Lessons from editing an antibody against an AMP-binding enzyme domain

The target was an AMP-binding enzyme C-terminal domain-containing protein.

Target sequence: MIKYKGHGVFPAEVENLIYQHPAVNEVGVVGAPHPSGVGETIRAFISIKPEYKGKITEEEMLDWAKENISPYKYPREIQFIEELPKTLVGKIKRRELKEE

Starting antibody Fv, numbered sequentially along each of its heavy and light chains: VH: QVQLVQSGAEVKKPGASVKVSCKASGYTFDNDYSHWVRQAPGQGLEWMGTILPKFGLANYAQKFQGRVSMTRDTSTSTVYMELSSLRYEDTAVYYCARYRRRREKKGGGYVWGYTEYWGQGTLVTVSS VL: QSVLTQPASVSGSPGQSITISCTGTSSDVVDPDYASWYQQHPGKAPKLMIYEVSNRPSGVSSRFSGSKSGNTASLTISGLQAEDEADYYCFSKGNIGQHVFGGGTKLTVL

Predicted structure:
Amino acid sequence: MIKYKGHGVFPAEVENLIYQHPAVNEVGVVGAPHPSGVGETIRAFISIKPEYKGKITEEEMLDWAKENISPYKYPREIQFIEELPKTLVGKIKRRELKEE
Amino acid sequence: QVQLVQSGAEVKKPGASVKVSCKASGYTFDNDYSHWVRQAPGQGLEWMGTILPKFGLANYAQKFQGRVSMTRDTSTSTVYMELSSLRYEDTAVYYCARYRRRREKKGGGYVWGYTEYWGQGTLVTVSS
Amino acid sequence: QSVLTQPASVSGSPGQSITISCTGTSSDVVDPDYASWYQQHPGKAPKLMIYEVSNRPSGVSSRFSGSKSGNTASLTISGLQAEDEADYYCFSKGNIGQHVFGGGTKLTVL
């Protein structure tokens, strides 16, 4: 659970909402230290489907998220990544994303 | 100069459909969103839905779910709103508004910039 | 469904300041990221005056300012002028993925 401005935010819930965008291949949502020094911020790492590469920017995805996801749940930071880190059984390693 | 030009006024019978167009000219945005907003005579503004034309992604107000469809033609910078099963209370001026958010670097962080343009409105009258 | 509540009307004299409130219910939230204010003169399309609680678009007078406290957003107009006489609407994010207008406030400049 990520604590953002006193609200509890579950990474899997946010990931499921982000998957609604047709360009999303994989997504991992993590908490990170808030730049203000108080609490956490919401960060998403996204790999883009091959047919959408070059057709959407991080800013456009962030804008879509701000438009379509509840005010306290949308990620404040989005980074595109070619491949998300995974366990041997194919699960996303959120811990490794948090150490970015 | 950016202009949004909407299609002309329409008179429709109850049960019919209406399709209103909204075309941008003088400026090209690839990633603009469009709201559709209506205003019945003497009444307030009512949000109907929003479309992102680039991918044809739309959200509709729950009140209009099942009766409204928002589409686009990206080659002509045009968005459309179609309202079906018209009723007398659907008589209103229908507005399109086109808007874009962009992050701007300011100091050590980012802020959101915002621009918005409105069409002239389209009167739709539902009359028997 | 929840509605953003605005007073039906407010009035002030030229040069005064006035504040228009916009309050959401517990099921609607006036969110600091999305609260906006629109001005509408008769027969005209709405004009955006404030977005995301307190930001002014280019070309909007600094006499217009926005703020929030709890579930209430506020539009403050200082140095009232005759041209400020119009209808004012708040606009914000309601239930998941939904947007909503307040009922509108008629400002009369006496």
């Amino acid at each position: 659970m990520i604590k953002y401005k006193g609200h509890g935010v579950f990474p899997a819930e946010v990931e499921n909402l982000i998957y609604q965008h047709p360009a999303v291949n994989e997504v991992g949502v993590v908490g990170a230290p808030h730049p203000s020094g108080v609490g956490e911020t919401i960060r998403a790492f996204i790999s883009i489907k091959p047919e959408y590469k070059g057709k959407i920017t991080e800013e456009e995805m962030l804008d879509w998220a701000k438009e379509n996801i509840s005010p306290y749940k949308y990620p404040r930071e989005i980074q595109f990544i070619e491949e998300l880190p995974k366990t041997l059984v194919g699960k996303i390693k959120r811990r490794e994303l948090k150490e970015e | 100069q950016v202009q949004l030009v909407q299609s002309g006024a329409e008179v429709k019978k109850p049960g019919a459909s209406v399709k209103v167009s909204c075309k941008a000219s003088g400026y090209t945005f690839d990633n603009d969103y469009s709201h559709w907003v209506r205003q019945a005579p003497g009444q307030g503004l009512e949000w109907m839905g929003t479309i992102l034309p680039k991918f044809g992604l739309a959200n509709y107000a729950q009140k209009f779910q099942g009766r409204v469809s928002m589409t686009r033609d990206t080659s002509t910078s045009t968005v459309y709103m179609e309202l079906s099963s018209l009723r007398y209370e659907d008589t209103a001026v229908y507005y399109c508004a086109r808007y874009r958010r962009r992050r701007e670097k300011k100091g050590g962080g980012y802020v959101w910039g915002y621009t918005e343009y409105w069409g002239q409105g389209t009167l739709v009258t539902v009359s028997s | 469904q929840s509605v953003l509540t605005q007073p039906a009307s407010v009035s002030g004299s030229p040069g005064q300041s006035i504040t228009i409130s916009c309050t959401g219910t517990s099921s609607d939230v006036v969110d600091p990221d999305y609260a906006s204010w629109y001005q509408q003169h008769p027969g005209k399309a709405p004009k955006l005056m404030i977005y995301e609680v307190s930001n002014r678009p280019s070309g909007v007078s600094s006499r217009f300012s926005g703020s929030k406290s709890g579930n209430t957003a506020s539009l403050t107009i200082s140095g009232l002028q005759a041209e400020d006489e119009a209808d004012y609407y708040c606009f914000s994010k309601g239930n998941i993925g939904q947007h909503v207008f307040g009922g509108g406030t008629k400002l009369t400049v006496l």

All structures and changes in binding were predicted computationally, and none was confirmed by measurement.

The first edit was heavy W112R, in CDR-H3, where the tryptophan had packed on target L62, D63 and K66. The variant was predicted to lose affinity, so the starting design remained the running best. The arginine found no steady contact, and heavy R101 lost its bonds to target D63. The broad ring probably covered this helix in a way a flexible, charged chain could not.

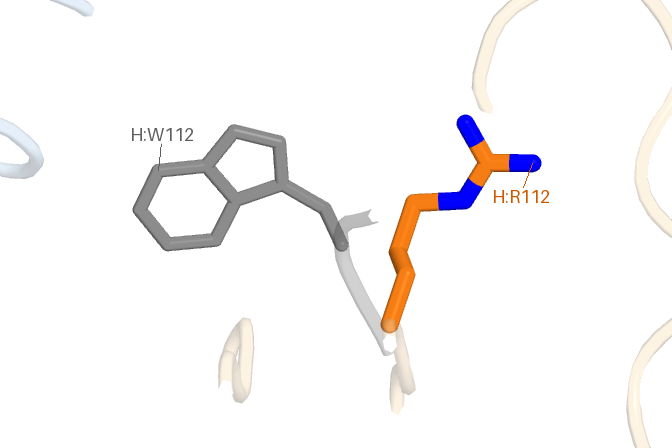
Heavy W112R, with the old side chain gray and the new one orange; target residues, blue in other close-ups, are too distant to be drawn. Only one of the repeated predictions is pictured each time, with dashes for its possible hydrogen bonds; a bond that most other predictions lack is treated as absent in the text.

The next variant paired light D33Y in CDR-L1 with light H99Y in CDR-L3. The aspartate had only grazed target P71, while the histidine had hydrogen-bonded to target E67. For predicted binding, the pair was strongly detrimental. The model could not place the variant with confidence, so no contacts explained the loss, and neither edit could be singled out.

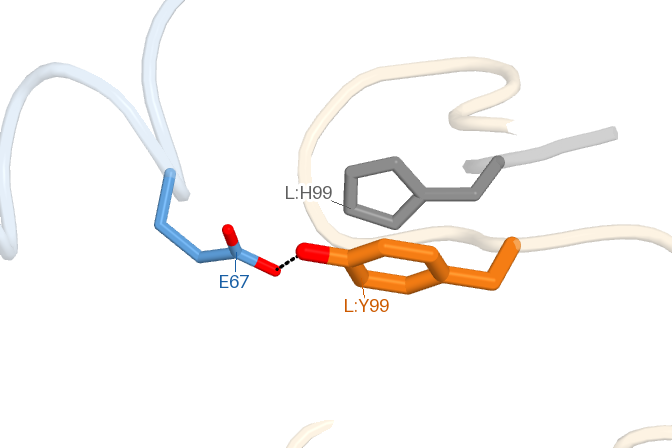
Light H99Y with target E67.

Heavy F55M in CDR-H2 came with heavy R103I in CDR-H3. The phenylalanine had packed on target H21, Y52 and I56; the arginine had packed on target L62 and bonded through its backbone to E59. Given these edits, the variant was expected to roughly equal the running best, and it was not kept. Methionine retained only target Y52, while isoleucine kept the backbone bond and packed on target E59. Small gains and losses may have cancelled.

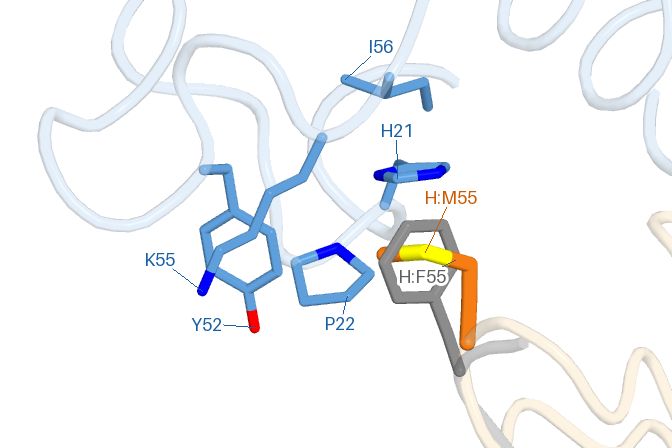
Heavy F55M with target H21, Y52 and I56.

Light Y34E in CDR-L1 was combined with light N95D in CDR-L3. The tyrosine had packed on target P71 and bonded to the backbone of K66, whereas the asparagine had no steady partner. In the model, the pair appeared to leave the antibody better at binding, and this variant became the running best. The glutamate formed a salt bridge with target K66 and still packed on P71. The aspartate bridged to target K73 and hydrogen-bonded to S70, despite the like charge of E13 nearby. Matching lysines with acids probably helped, though the credit could not be divided.

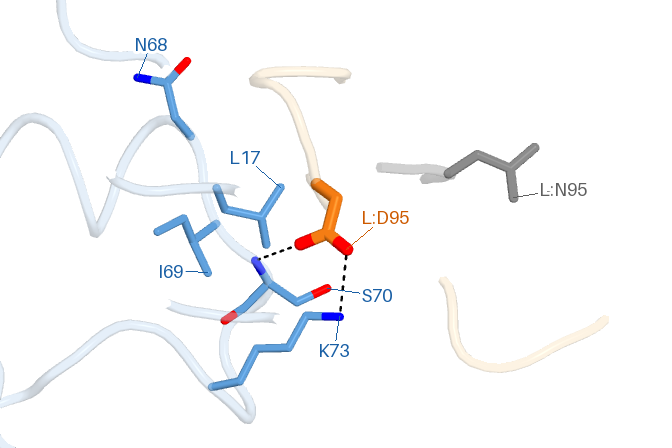
Light N95D with target S70 and K73.

Light E52L, in CDR-L2, replaced a glutamate that had formed a salt bridge with target K66. With this edit, the modelled complex seemed more loosely bound. Leucine hardly reached the lysine, which suggested that K66 favored this acidic partner even with light E34 already beside it.

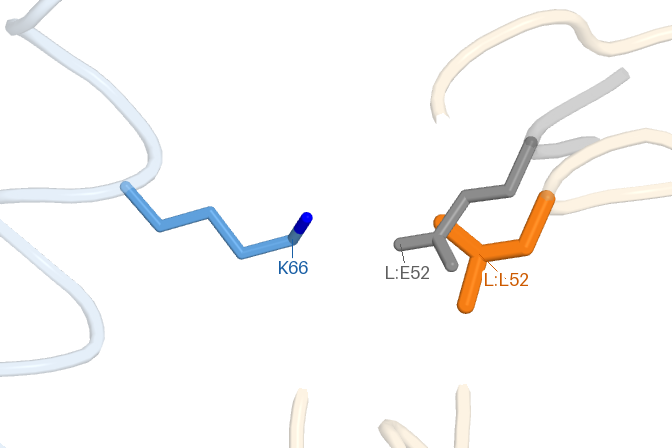
Light E52L with target K66.

Heavy Y33R in CDR-H1 was tried with heavy G108Q in CDR-H3. The tyrosine had packed on target E67, and the glycine had made no steady contact. The predicted verdict was reduced binding. The arginine still packed on target E67 and added a salt bridge to D63, while the glutamine stayed unengaged. However, heavy Y99 stopped packing on target E67, and heavy R103 lost a bridge to target E59 that had appeared in the running best. Either edit may have unsettled CDR-H3.

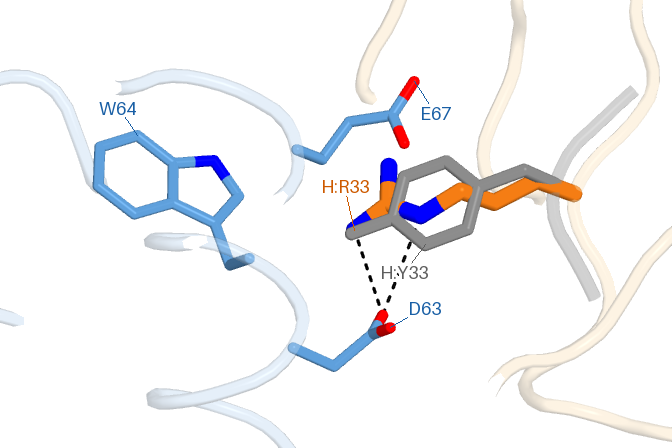
Heavy Y33R with target D63, W64 and E67.

Heavy T50Y enlarged a CDR-H2 residue that had only brushed target E67. The variant was computed to lose affinity. The tyrosine packed on target E67 and bonded to N68, but heavy N59 lost its own bond to N68, heavy F55 left target H21, and heavy R103 lost its bridge. The ring probably won its contacts by displacing existing ones.

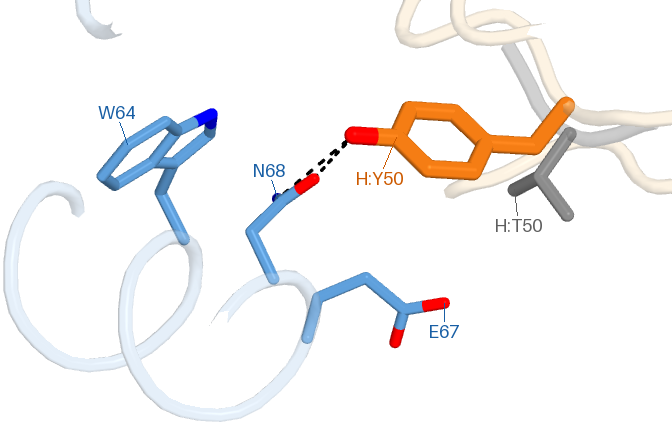
Heavy T50Y with target W64, E67 and N68.

Heavy R103F replaced the arginine that by now bridged to target E59, packed on L62 and bonded to the backbone of R76. As far as predicted binding went, the edit was detrimental. Phenylalanine packed on target E59 and D63, acids whose charge it could not balance. Isoleucine had been tolerated here, but alongside another edit and before the bridge existed, so the arginine's value may have depended on the pose.

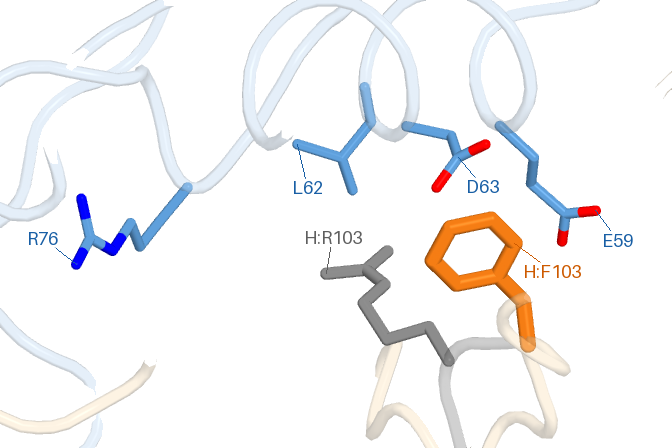
Heavy R103F with target E59, L62, D63 and R76.

Heavy Y99L in CDR-H3 was paired with light I96G in CDR-L3. The tyrosine had packed on and hydrogen-bonded to target E67, and the isoleucine's backbone had bonded to that of target N68. The variant was expected to fall short of the running best. Leucine made no steady contact, and the glycine's backbone bonded to target S70 instead. A lost hydroxyl and a more flexible loop were both plausible causes.

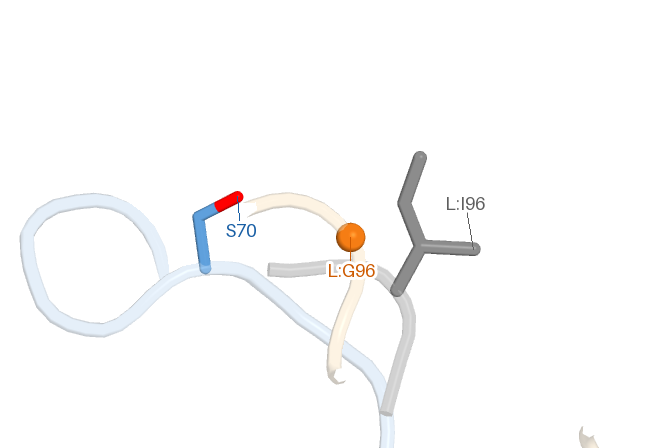
Light I96G with target S70.

Heavy N59K, in CDR-H2, replaced an asparagine that had hydrogen-bonded to target N68. In the model, it left the antibody worse at binding. Lysine only skimmed target Q20 and N68, and the backbone bond between light I96 and N68 also disappeared. A short amide apparently suited this neutral, polar spot better than a long cation.

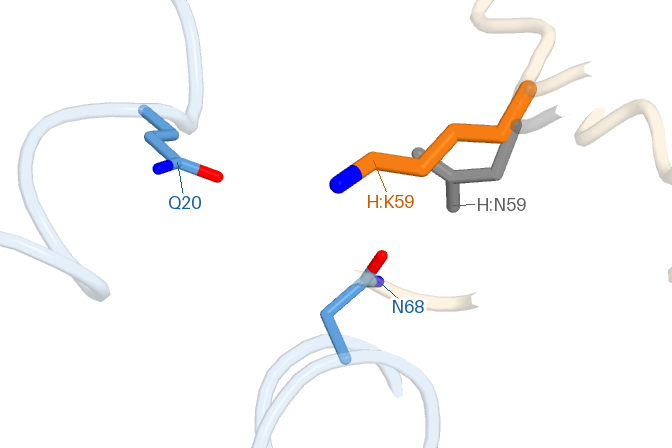
Heavy N59K with target Q20 and N68.

Heavy R101K in CDR-H3 came with light D31S in CDR-L1. The arginine had bridged to target D63 and E67, packed on both and on K66, and bonded to the D63 backbone. The aspartate had packed on target P71. With these edits, the modelled complex seemed far more loosely bound. Serine kept target P71 and added Y72. Lysine kept the backbone bond and the E67 bridge but lost the D63 bridge and the packing. Arginine's wide, flat head probably spanned the acids better, although the serine's share was unknown.

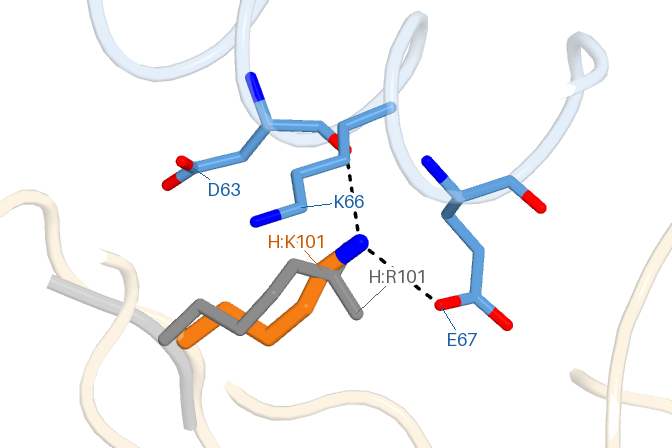
Heavy R101K with target D63, K66 and E67.

Light I96Y changed the CDR-L3 residue that had held target N68 through its backbone alone. The predicted verdict was improved binding, and the variant became the running best. Tyrosine preserved that bond and packed on target L17 and Q20, while light D95 also settled against L17. The ring probably covered helical surface that isoleucine had left unused.

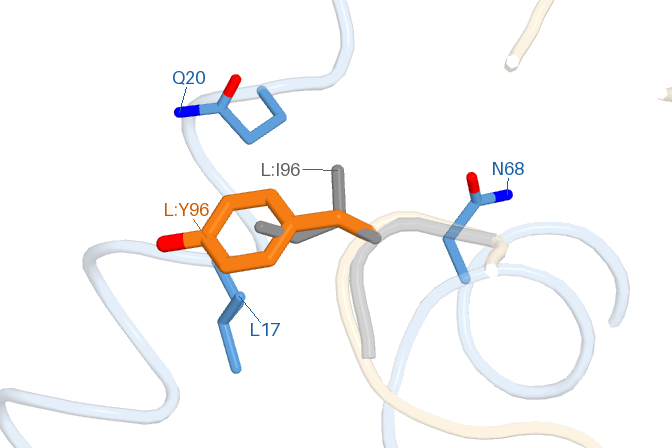
Light I96Y with target L17, Q20 and N68.

Light H99R replaced the histidine that had hydrogen-bonded to target E67. The variant was predicted to lose affinity. Arginine bridged to E67 and bonded to its backbone, but heavy R101 lost its bond to the backbone of target D63. With heavy R101 already pairing with target E67, another large cation may have crowded the site for little return.

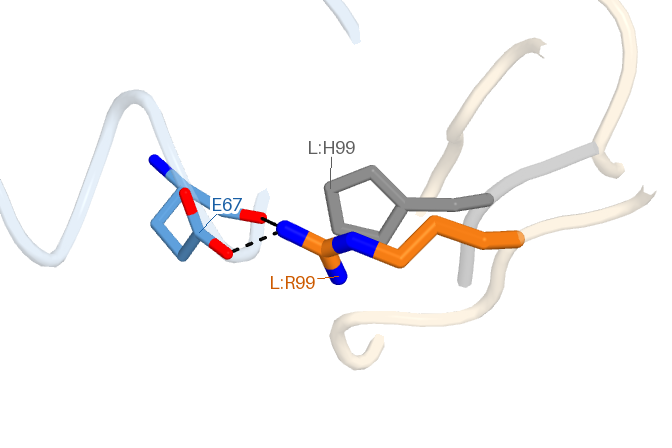
Light H99R with target E67.

Heavy F55L was combined with heavy R101S. The phenylalanine had rested on target H21, Y52 and I56, and the arginine had engaged target D63, K66 and E67. For predicted binding, the pair was detrimental. Leucine merely grazed target H21, and serine scarcely reached target D63. Both replacements seemed too small to do the old jobs, but their costs could not be separated.

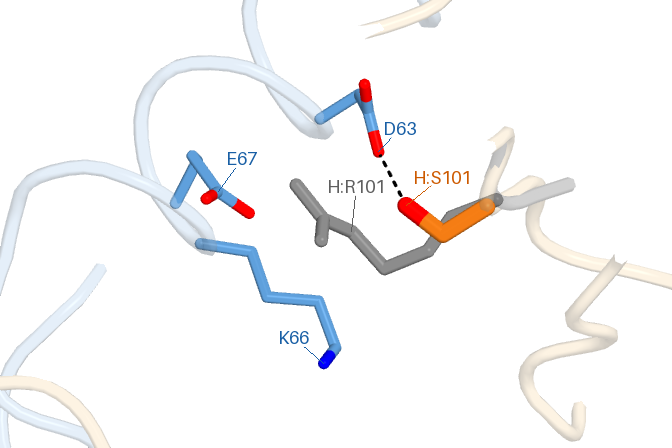
Heavy R101S with target D63, K66 and E67.

Light Y96K replaced the ring that had packed on target L17 and Q20, at a position whose backbone bonded to target N68. Given this edit, the variant was expected to bind less well than the running best. The backbone bond survived while the packing vanished, supporting the inference that tyrosine's advantage lay in covering that surface.

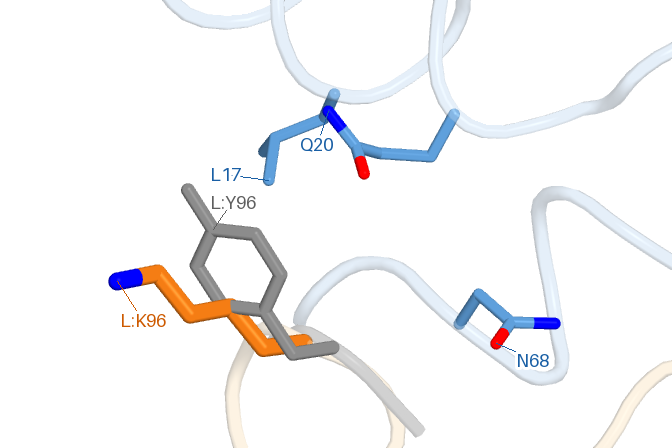
Light Y96K with target L17, Q20 and N68.

Heavy Y99R was tried with light D95L. The tyrosine had bonded to and packed on target E67, and the aspartate had engaged target S70, K73 and L17. In the model, the pair left the antibody much worse at binding. Arginine found no steady partner despite the nearby acid, leucine kept only a faint touch on target S70, and light Y96 slipped off target Q20. Disrupting both polar sites together probably explained the size of the loss.

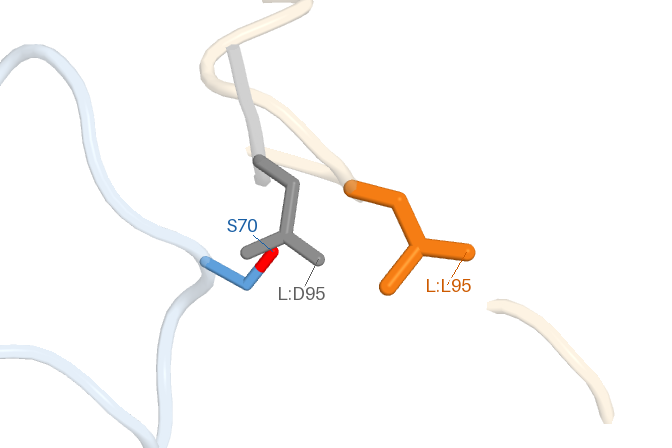
Light D95L with target S70.

Heavy Y99L was then made alone, removing the tyrosine that had bonded to and packed on target E67. With this edit, the modelled complex seemed more loosely bound. Leucine again made no steady contact. This isolated a cost at heavy position 99 and suggested that tyrosine's ring held its hydroxyl toward the glutamate, an arrangement neither leucine nor arginine reproduced.

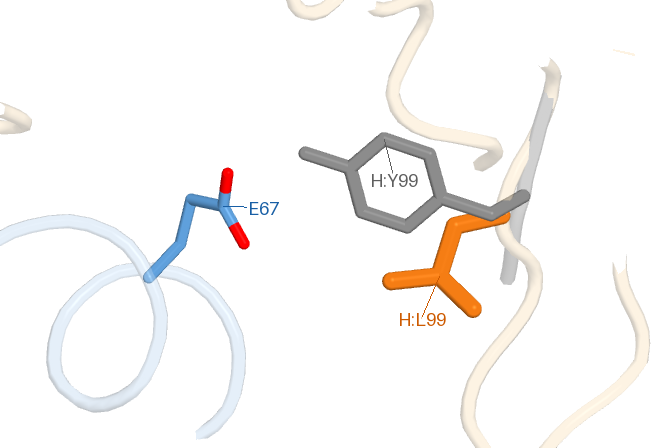
Heavy Y99L with target E67.

Light D28E lengthened a CDR-L1 acid that had no steady contact with the target. The predicted verdict was essentially unchanged binding, and the edit was not kept. Glutamate just brushed target S70, probably too lightly to matter.

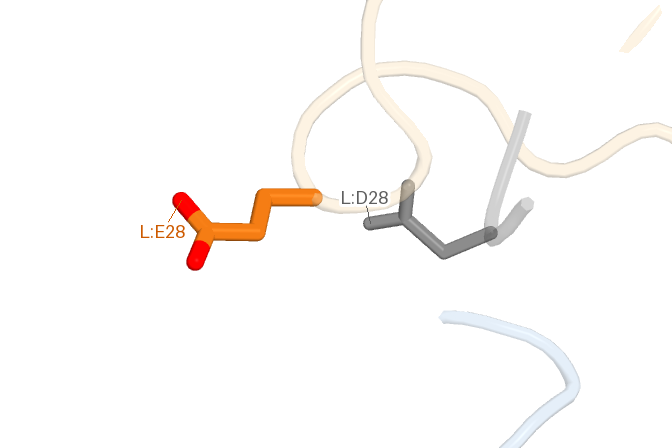
Light D28E, with no target residue close enough to be drawn.

The best design overall carried light Y34E, N95D and I96Y, with the heavy chain unchanged. It was predicted to bind far better than the start, although its modelled interface was only moderately confident.

Final sequence: VH: QVQLVQSGAEVKKPGASVKVSCKASGYTFDNDYSHWVRQAPGQGLEWMGTILPKFGLANYAQKFQGRVSMTRDTSTSTVYMELSSLRYEDTAVYYCARYRRRREKKGGGYVWGYTEYWGQGTLVTVSS VL: QSVLTQPASVSGSPGQSITISCTGTSSDVVDPDEASWYQQHPGKAPKLMIYEVSNRPSGVSSRFSGSKSGNTASLTISGLQAEDEADYYCFSKGDYGQHVFGGGTKLTVL

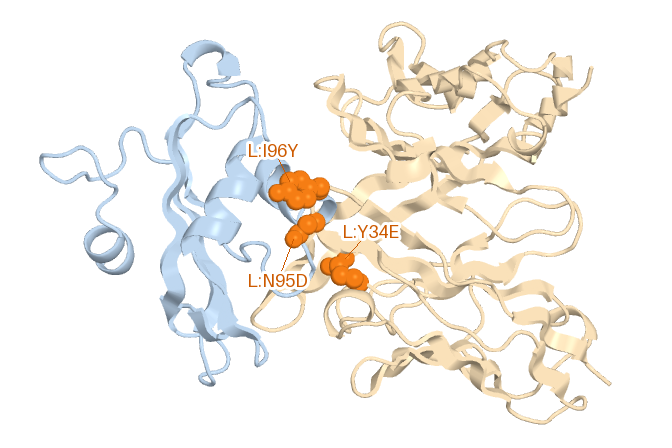
The final complex, with the target pale blue, the antibody pale orange and the side chains that differ from the start as orange spheres.

The predictions favored a binder that matched the mixed charges along the target helix from E59 to N68. Its acids were best served by arginines at heavy 101 and 103, with tyrosine at heavy 99 and histidine at light 99 bonding to target E67. Asparagine at heavy 59 suited target N68. Target K66 favored acids at light 52 and probably light 34, and the target loop bearing S70 and K73 appeared to favor aspartate at light 95.

Around these polar contacts, the predictions favored aromatic cover: tryptophan at heavy 112 over target L62 to K66, and tyrosine at light 96 over target L17 and Q20. Phenylalanine at heavy 55 covered target H21, Y52 and I56, though the evidence that it was needed was weaker. The predictions argued against swapping salt-bridge partners for hydrophobic residues, replacing well-seated rings with long cations, and adding bulk or positive charge around target E67, where new contacts repeatedly came at the expense of existing ones.